Student: A phenylalanine on one helix of horse uteroglobin stands out in the site this antibody Fv faces. Residues are numbered sequentially along each chain, not by an antibody scheme.

The target is: EICQSFADIIQGLFLGTPASFEAAVEPFKPDADMKAATTQLKTLVDFLPKNTKDSILKLMDKIAKSPLCA

The starting design, our current lead, is: VH: QVQLQQSGPRLVRPSQTLSLTCAISGDSVTSSGVEWNWIRQSPSRGLEWLGYTYYNGQWKNDYAVSVKSRITVNPDTSRNQFTLQLNSVTPEDTALYYCARELSKPSENYWGQGTLVTVSS VL: QSALTQPASVSGSPGQSITISCTGTSSDIGLGDYVSWYQQHPDKAPKVLLYYVNRRPSGVSSRFSGSKSGNTASLTISGLQAEDQADYHCSSVSKKEAMVFGGGTKLTVL

The two are predicted to dock like this:
């Protein structure tokens, strides 16, 4: 079963603001390199087309509901 | 309940600095995941985003290209507020100024009441 | 000059549908698809109607819908009602800065 915090990180990455994405990650106490990397990733994701992001989100939802994640 | 209360002058002379304050109740300026914004509105240009600040272990800012050289947005944790400072104003800076709290879920966004600032001699 | 272009005004009769356009450059609106729409009644702060092109926040009527093609986003209001008379603004995340806005559209319900 996928934990809710991971689902929140995925939602923040594709749909959130920089502040909200960083807040979703903070409980996992990322070090400075992890913060820099995830910020860089957020920047790249923000300029992907909607249909690409929506397709990835749809796949993430299928994964979360899959018996393989029980 | 979150409320944003604005204060500041209504008239500023050209070349001076415009300073506005947004006091927060029902939330903290250091709240995680929250962006604290300044936005202005004029008849000729409509709404314009000016900049924001937010806290994530340290304060971070971003500013609109058009004002980047003249603007600062400062938090004040002791008074639970944030301020706009816009230097070297001209009549083009005449506008209705709003502060706004922004979260990733827009239904929880809150705006101040607005402050009309006139820049003229 | 607003980064995004909207018609200055649109009008419609109760029960009709209207569409408001929002157009900009590739860097201001064409990439990323983080388009929002705001409704603003006189003497009030703007309120979010749509975000991420076509998502509605909780409490917003399904009469409001959105779309985007290339560098143009659209807000459609179906079943116009008197209370829909307001100013409407679009915004987008730009490659250059966190947010740019349109010039606003005054909707008159006849």
């Amino acid at each position: 079963e996928i934990c809710q915090s991971f689902a929140d990180i995925i939602q923040g990455l594709f749909l959130g603001t920089p502040a909200s994405f960083e807040a979703a990650v903070e409980p996992f106490k990322p070090d400075a390199d992890m913060k820099a990397a995830t910020t860089q990733l957020k920047t790249l994701v923000d300029f992907l087309p909607k249909n690409t992001k929506d397709s990835i989100l749809k796949l993430m939802d299928k994964i979360a509901k899959s018996p393989l994640c029980a | 309940q979150v409320q944003l209360q604005q204060s500041g002058p209504r008239l500023v002379r050209p070349s001076q600095t415009l300073s506005l304050t947004c006091a927060i109740s029902g939330d903290s300026v250091t709240s995680s995941g929250v962006e604290w914004n300044w936005i202005r509105q004029s008849p000729s240009r409509g709404l314009e985003w000016l900049g924001y600040t937010y806290y994530n272990g340290q304060w971070k800012n971003d500013y609109a290209v058009s004002v980047k050289s003249r603007i600062t947005v400062n938090p004040d944790t002791s008074r639970n507020q944030f301020t706009l400072q816009l230097n070297s104003v001209t009549p083009e800076d005449t506008a209705l100024y709003y502060c706004a709290r922004e979260l990733s879920k827009p239904s929880e966004n809150y705006w101040g009441q607005g402050t009309l600032v006139t820049v003229s001699s | 000059q607003s980064a995004l272009t909207q018609p200055a005004s649109v009008s419609g009769s109760p029960g009709q549908s209207i569409t408001i356009s929002c157009t900009g450059t590739s860097s201001d609106i064409g990439l990323g698809d983080y388009v929002s729409w705001y409704q603003q009644h006189p003497d009030k702060a703007p309120k979010v109607l749509l975000y991420y092109v076509n998502r509605r926040p909780s409490g917003v009527s399904s009469r409001f819908s959105g779309s985007k093609s290339g560098n143009t986003a659209s807000l459609t209001i179906s079943g116009l009602q008197a209370e829909d008379q307001a100013d409407y603004h679009c915004s987008s995340v730009s490659k250059k800065e966190a947010m740019v806005f349109g010039g606003g559209t005054k909707l008159t319900v006849l």

Tutor: That is target F47. Every structure and binding effect here is a computational prediction, with no measurements behind it.

Student: Light-chain L31 in CDR-L1 grazes target F47. If L31I were the only difference from the start, would binding stay the same?

Tutor: No, predicted binding falls sharply. No reliable pose emerges, and so faint a contact doesn't explain the drop.

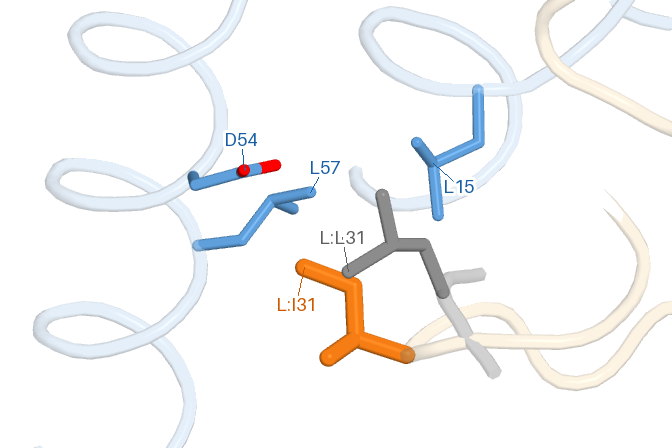
Light-chain L31I near target L15, D54 and L57, with the old binder overlaid on the new pose, the old side chain gray, the new orange and target residues blue. Each close-up shows one of several predicted models, with close polar atoms joined by dashes; only those that persist from model to model count as bonds in the text.

Student: Light-chain R55 in CDR-L2 rests against target L15. Does R55K enhance affinity over the current lead?

Tutor: No, predicted affinity is greatly diminished, and the binder's placement becomes uncertain. The charge is conserved, so arginine's shape may matter in this background.

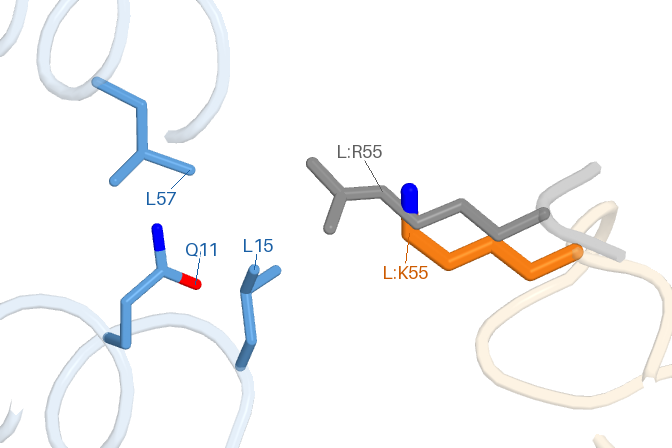
Light-chain R55K with target Q11, L15 and L57.

Student: Heavy-chain G33 in CDR-H1 brushes target A19, S20 and A23. Could you say whether G33S is favourable?

Tutor: It is predicted to be strongly unfavourable, so the start remains the current lead. Without a dependable pose, the cause is unclear.

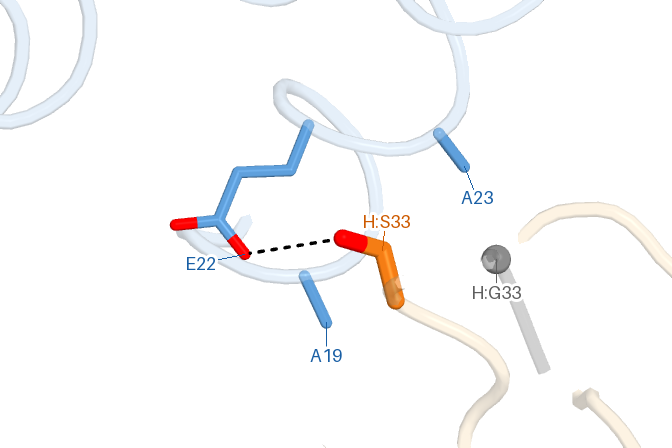
Heavy-chain G33S near target A19, E22 and A23, with the old binder overlaid on the new pose.

Student: Heavy-chain E35 in CDR-H1 touches target T17 and A19, hydrogen-bonding to the latter's backbone. Light-chain K95 in CDR-L3 lies against target F47. Imagine E35V/K95S: how would affinity compare?

Tutor: Predicted affinity is much higher, and this becomes the current lead. The pose shifts: heavy-chain V35 meets target A19 and S20, while light-chain S95 has no lasting contact. Heavy-chain G33 gains a backbone hydrogen bond with target A23, though heavy-chain K60 loses its salt bridge to target E22. Valine may suit those small residues better than a charged glutamate, but neither mutation can be credited alone.

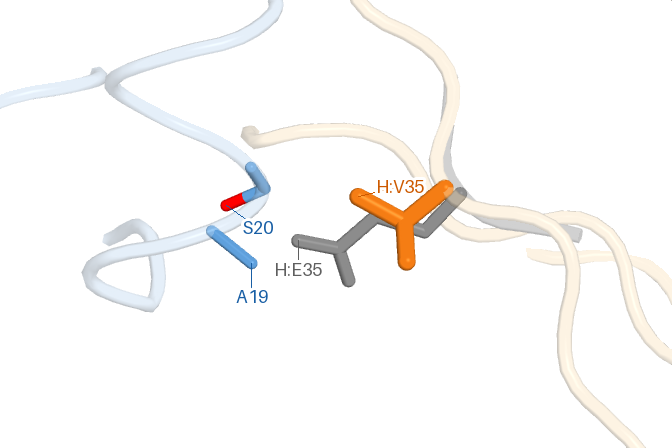
Heavy-chain E35V near target A19 and S20, with the old binder overlaid on the new pose.

Student: Heavy-chain Y54 in CDR-H2 covers target A19, E22 and A23, hydrogen-bonding to the glutamate. Heavy-chain S104 in CDR-H3 skims target G12, L15, G16 and S20. Would Y54G/S104T leave binding unchanged?

Tutor: No, computed binding drops steeply, with no trustworthy pose. Losing tyrosine's ring and hydroxyl is a plausible cause, though the mutations aren't separated.

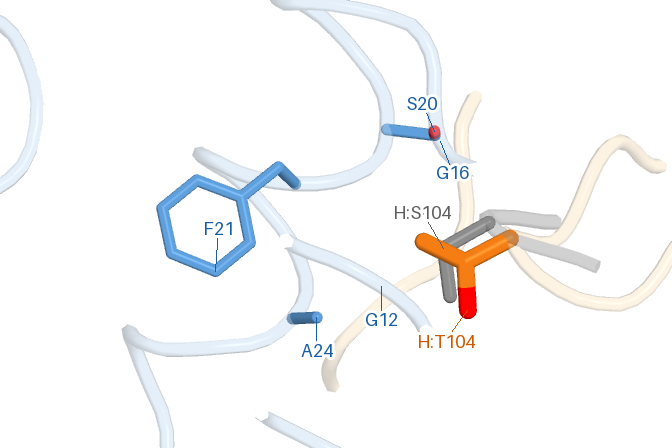
Heavy-chain S104T with target G12, G16, S20, F21 and A24.

Student: Heavy-chain E102 in CDR-H3 hydrogen-bonds to target T17. Does E102Y improve on the current lead?

Tutor: No, expected affinity is diminished. The tyrosine finds no steady partner, and light-chain Y34 loses its hydrogen bond to target K42. Glutamate probably offers the threonine an acceptor that the bulky ring cannot position.

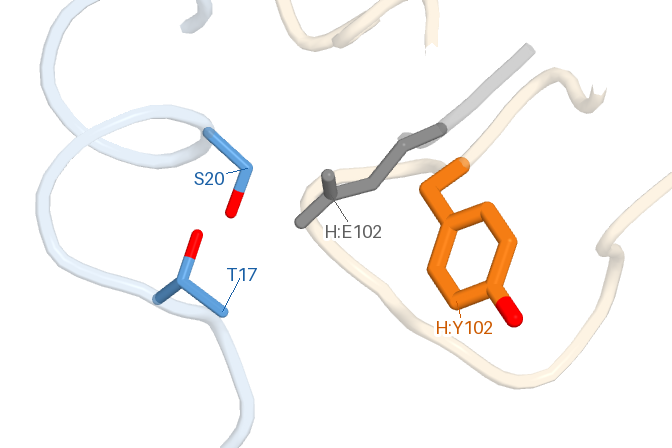
Heavy-chain E102Y with target T17 and S20.

Student: Light-chain G32 in CDR-L1 only just reaches target D46. Is G32Y a favourable change?

Tutor: No, it is modelled as unfavourable. The ring settles against target D46, but heavy-chain V35 and Y54 both lose their packing with target A19. Accommodating bulk here may disturb the other chain's fit.

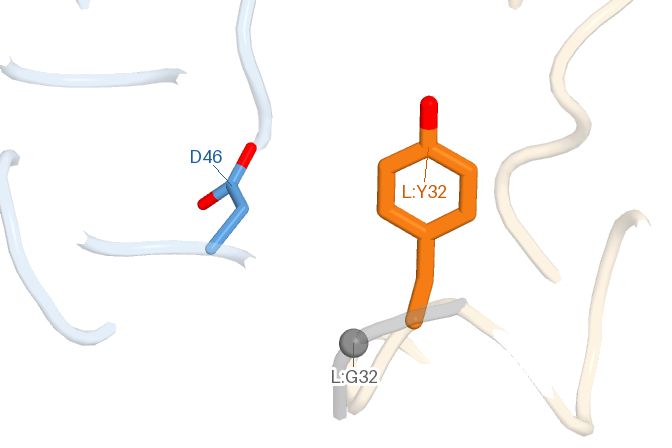
Light-chain G32Y with target D46.

Student: Heavy-chain V35 sits against target A19 and S20. Picture the current lead with only V35Q: how does affinity compare?

Tutor: It is predicted to be far lower, and no convincing pose forms. This suggests the spot prefers a compact nonpolar side chain to a longer polar one, consistent with the earlier replacement of glutamate.

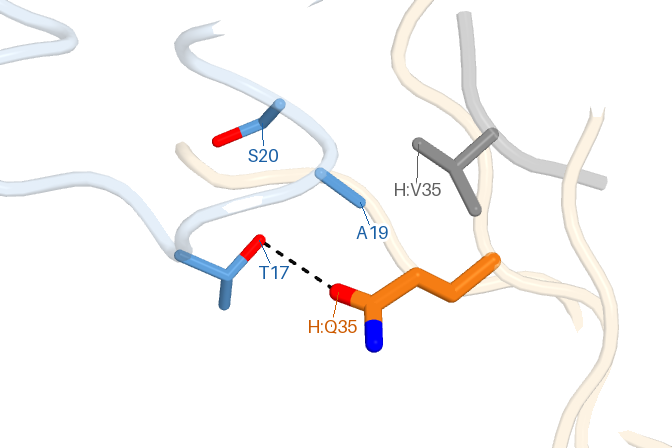
Heavy-chain V35Q with target T17, A19 and S20.

Student: In the current lead, light-chain L31 has no stable target contact. If L31I were the only difference now, would binding stay the same?

Tutor: No, predicted binding increases, and the mutation is kept. Isoleucine leans on target F47, and neighbouring light-chain G32 gains a backbone hydrogen bond with target D46. The same mutation fared very badly in the starting design, so its value probably depends on the shifted pose.

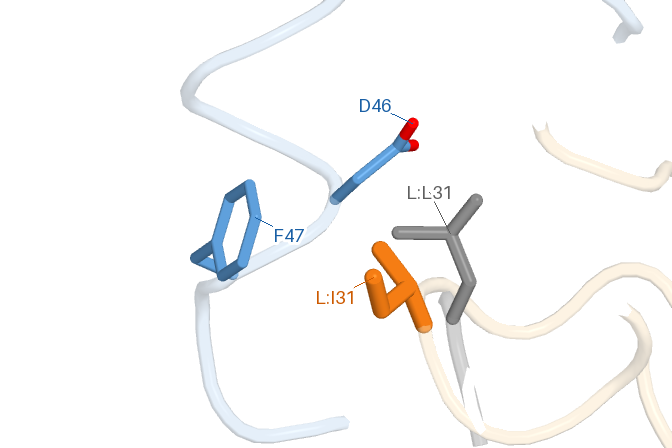
Light-chain L31I with target D46 and F47.

Student: Light-chain N54 in CDR-L2 hydrogen-bonds to target K50. Does N54D show enhanced affinity?

Tutor: Yes, predicted affinity is slightly enhanced, making this the current lead. The hydrogen bond becomes a salt bridge with target K50. The new aspartate also lies near target D54, and that repulsion may limit the gain.

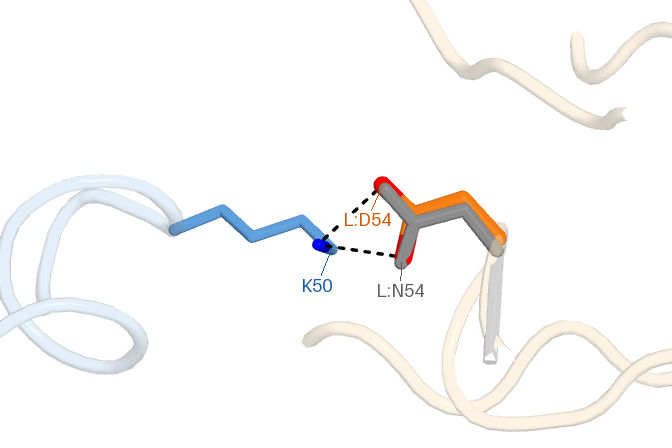
Light-chain N54D with target K50.

Student: Light-chain G32 now bonds backbone to backbone with target D46. Would you call G32N favourable?

Tutor: No, the prediction is markedly unfavourable. Asparagine holds no steady contact, and heavy-chain E102 loses its hydrogen bond to target T17. Since tyrosine also hurt, this loop may need glycine's small size or backbone freedom.

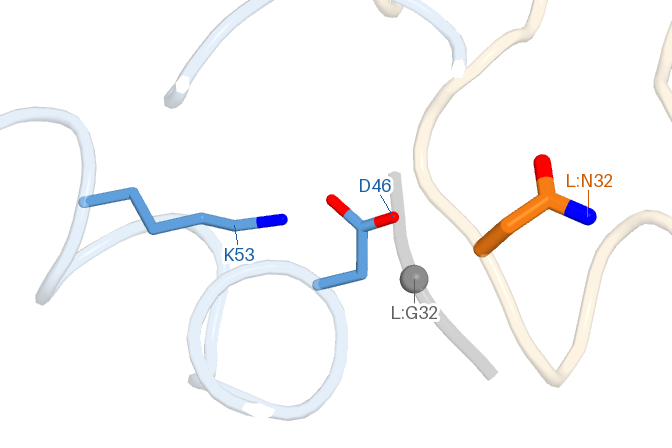
Light-chain G32N with target D46 and K53.

Student: Heavy-chain N56 in CDR-H2 touches and hydrogen-bonds to target E22, while its backbone bonds to target K35. Light-chain I31 contacts target F47. Suppose the design carries N56T/I31L: how does affinity compare?

Tutor: Computed affinity is lower than the current lead's. Threonine still touches target E22 but makes neither hydrogen bond, and leucine still reaches target F47. Isoleucine's earlier advantage suggests the reversal contributes, though threonine's share is unknown.

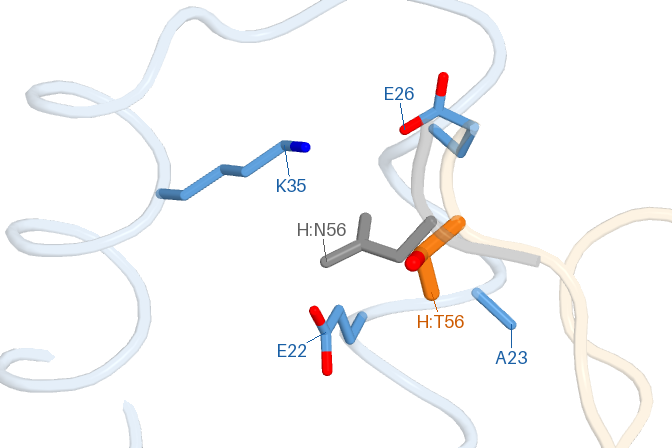
Heavy-chain N56T with target E22, A23, E26 and K35.

Student: Heavy-chain S104 now rests on target S20. With S104L alone, would binding remain the same?

Tutor: Yes, predicted binding is about the same, so the current lead stays. Leucine spans target G12, S20 and A24, while heavy-chain P106 loses its packing with target L15. The gains and losses may cancel.

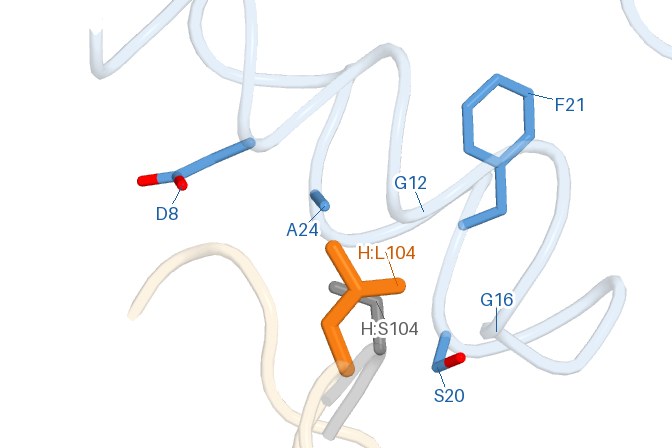
Heavy-chain S104L with target D8, G12, G16, S20, F21 and A24.

Student: Heavy-chain G33 shares a backbone hydrogen bond with target A23. Does G33M enhance affinity?

Tutor: No, modelled affinity is comparable, and glycine stays. Methionine trades that bond for contact with target A24 and P27, apparently an even exchange. A side chain can therefore fit in this pose, despite serine's poor showing in the starting design.

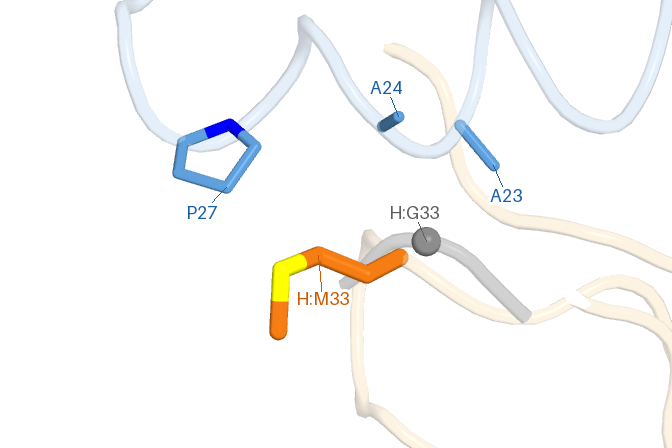
Heavy-chain G33M with target A23, A24 and P27.

Student: Heavy-chain N56 bonds to target E22 and K35, and light-chain R55 lies against target L15. Is N56T/R55K favourable?

Tutor: It is predicted to be neutral and isn't carried forward. Threonine contacts target E22, A23 and E26, while lysine scarcely reaches target L15. New hydrogen bonds from heavy-chain S32 to the backbone of target A23 and A24 may compensate. The earlier cost of light-chain R55K seems to depend on context.

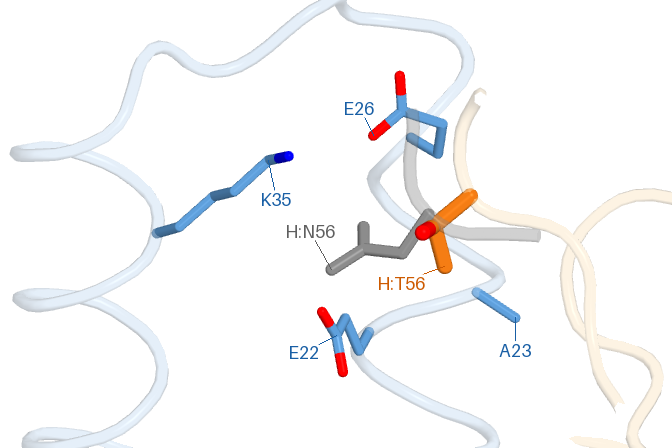
Heavy-chain N56T with target E22, A23, E26 and K35.

Student: Which design comes out best overall?

Tutor: The one with heavy-chain E35V and light-chain L31I/N54D/K95S. It is predicted to bind far better than the start, with a confidently modelled interface.

Its sequence is: VH: QVQLQQSGPRLVRPSQTLSLTCAISGDSVTSSGVVWNWIRQSPSRGLEWLGYTYYNGQWKNDYAVSVKSRITVNPDTSRNQFTLQLNSVTPEDTALYYCARELSKPSENYWGQGTLVTVSS VL: QSALTQPASVSGSPGQSITISCTGTSSDIGIGDYVSWYQQHPDKAPKVLLYYVDRRPSGVSSRFSGSKSGNTASLTISGLQAEDQADYHCSSVSSKEAMVFGGGTKLTVL

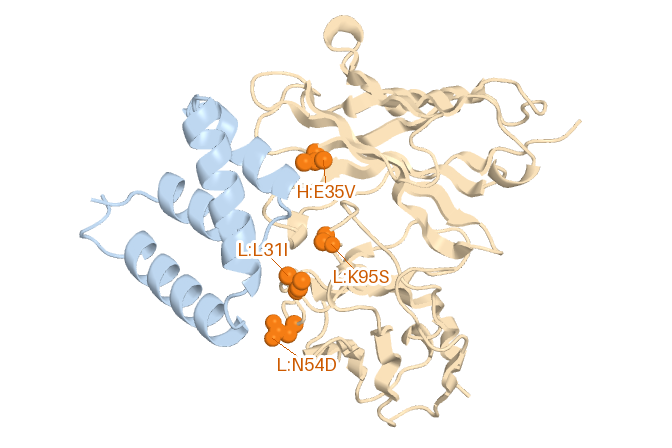
The whole final complex, with the target pale blue, the binder pale orange and side chains that differ from the start as orange spheres.

Student: What does this target want from a binder?

Tutor: The predictions favour compact nonpolar side chains at two spots: heavy-chain V35 against target A19 and S20 and, in the shifted pose, light-chain I31 against target F47. Around them they favour matched polar partners: heavy-chain E102 for target T17, probably heavy-chain Y54 for target E22 and, slightly, light-chain D54 for target K50. Light-chain Y34 and Y52 add aromatic packing and hydrogen bonds around target D46 and D54, respectively, though neither is varied.

They disfavour a long polar residue at heavy-chain 35, tyrosine at heavy-chain 102 and replacing light-chain G32. Extra nonpolar bulk at heavy-chain 33 or 104 adds contacts without a predicted gain, so weigh each new contact against what it displaces.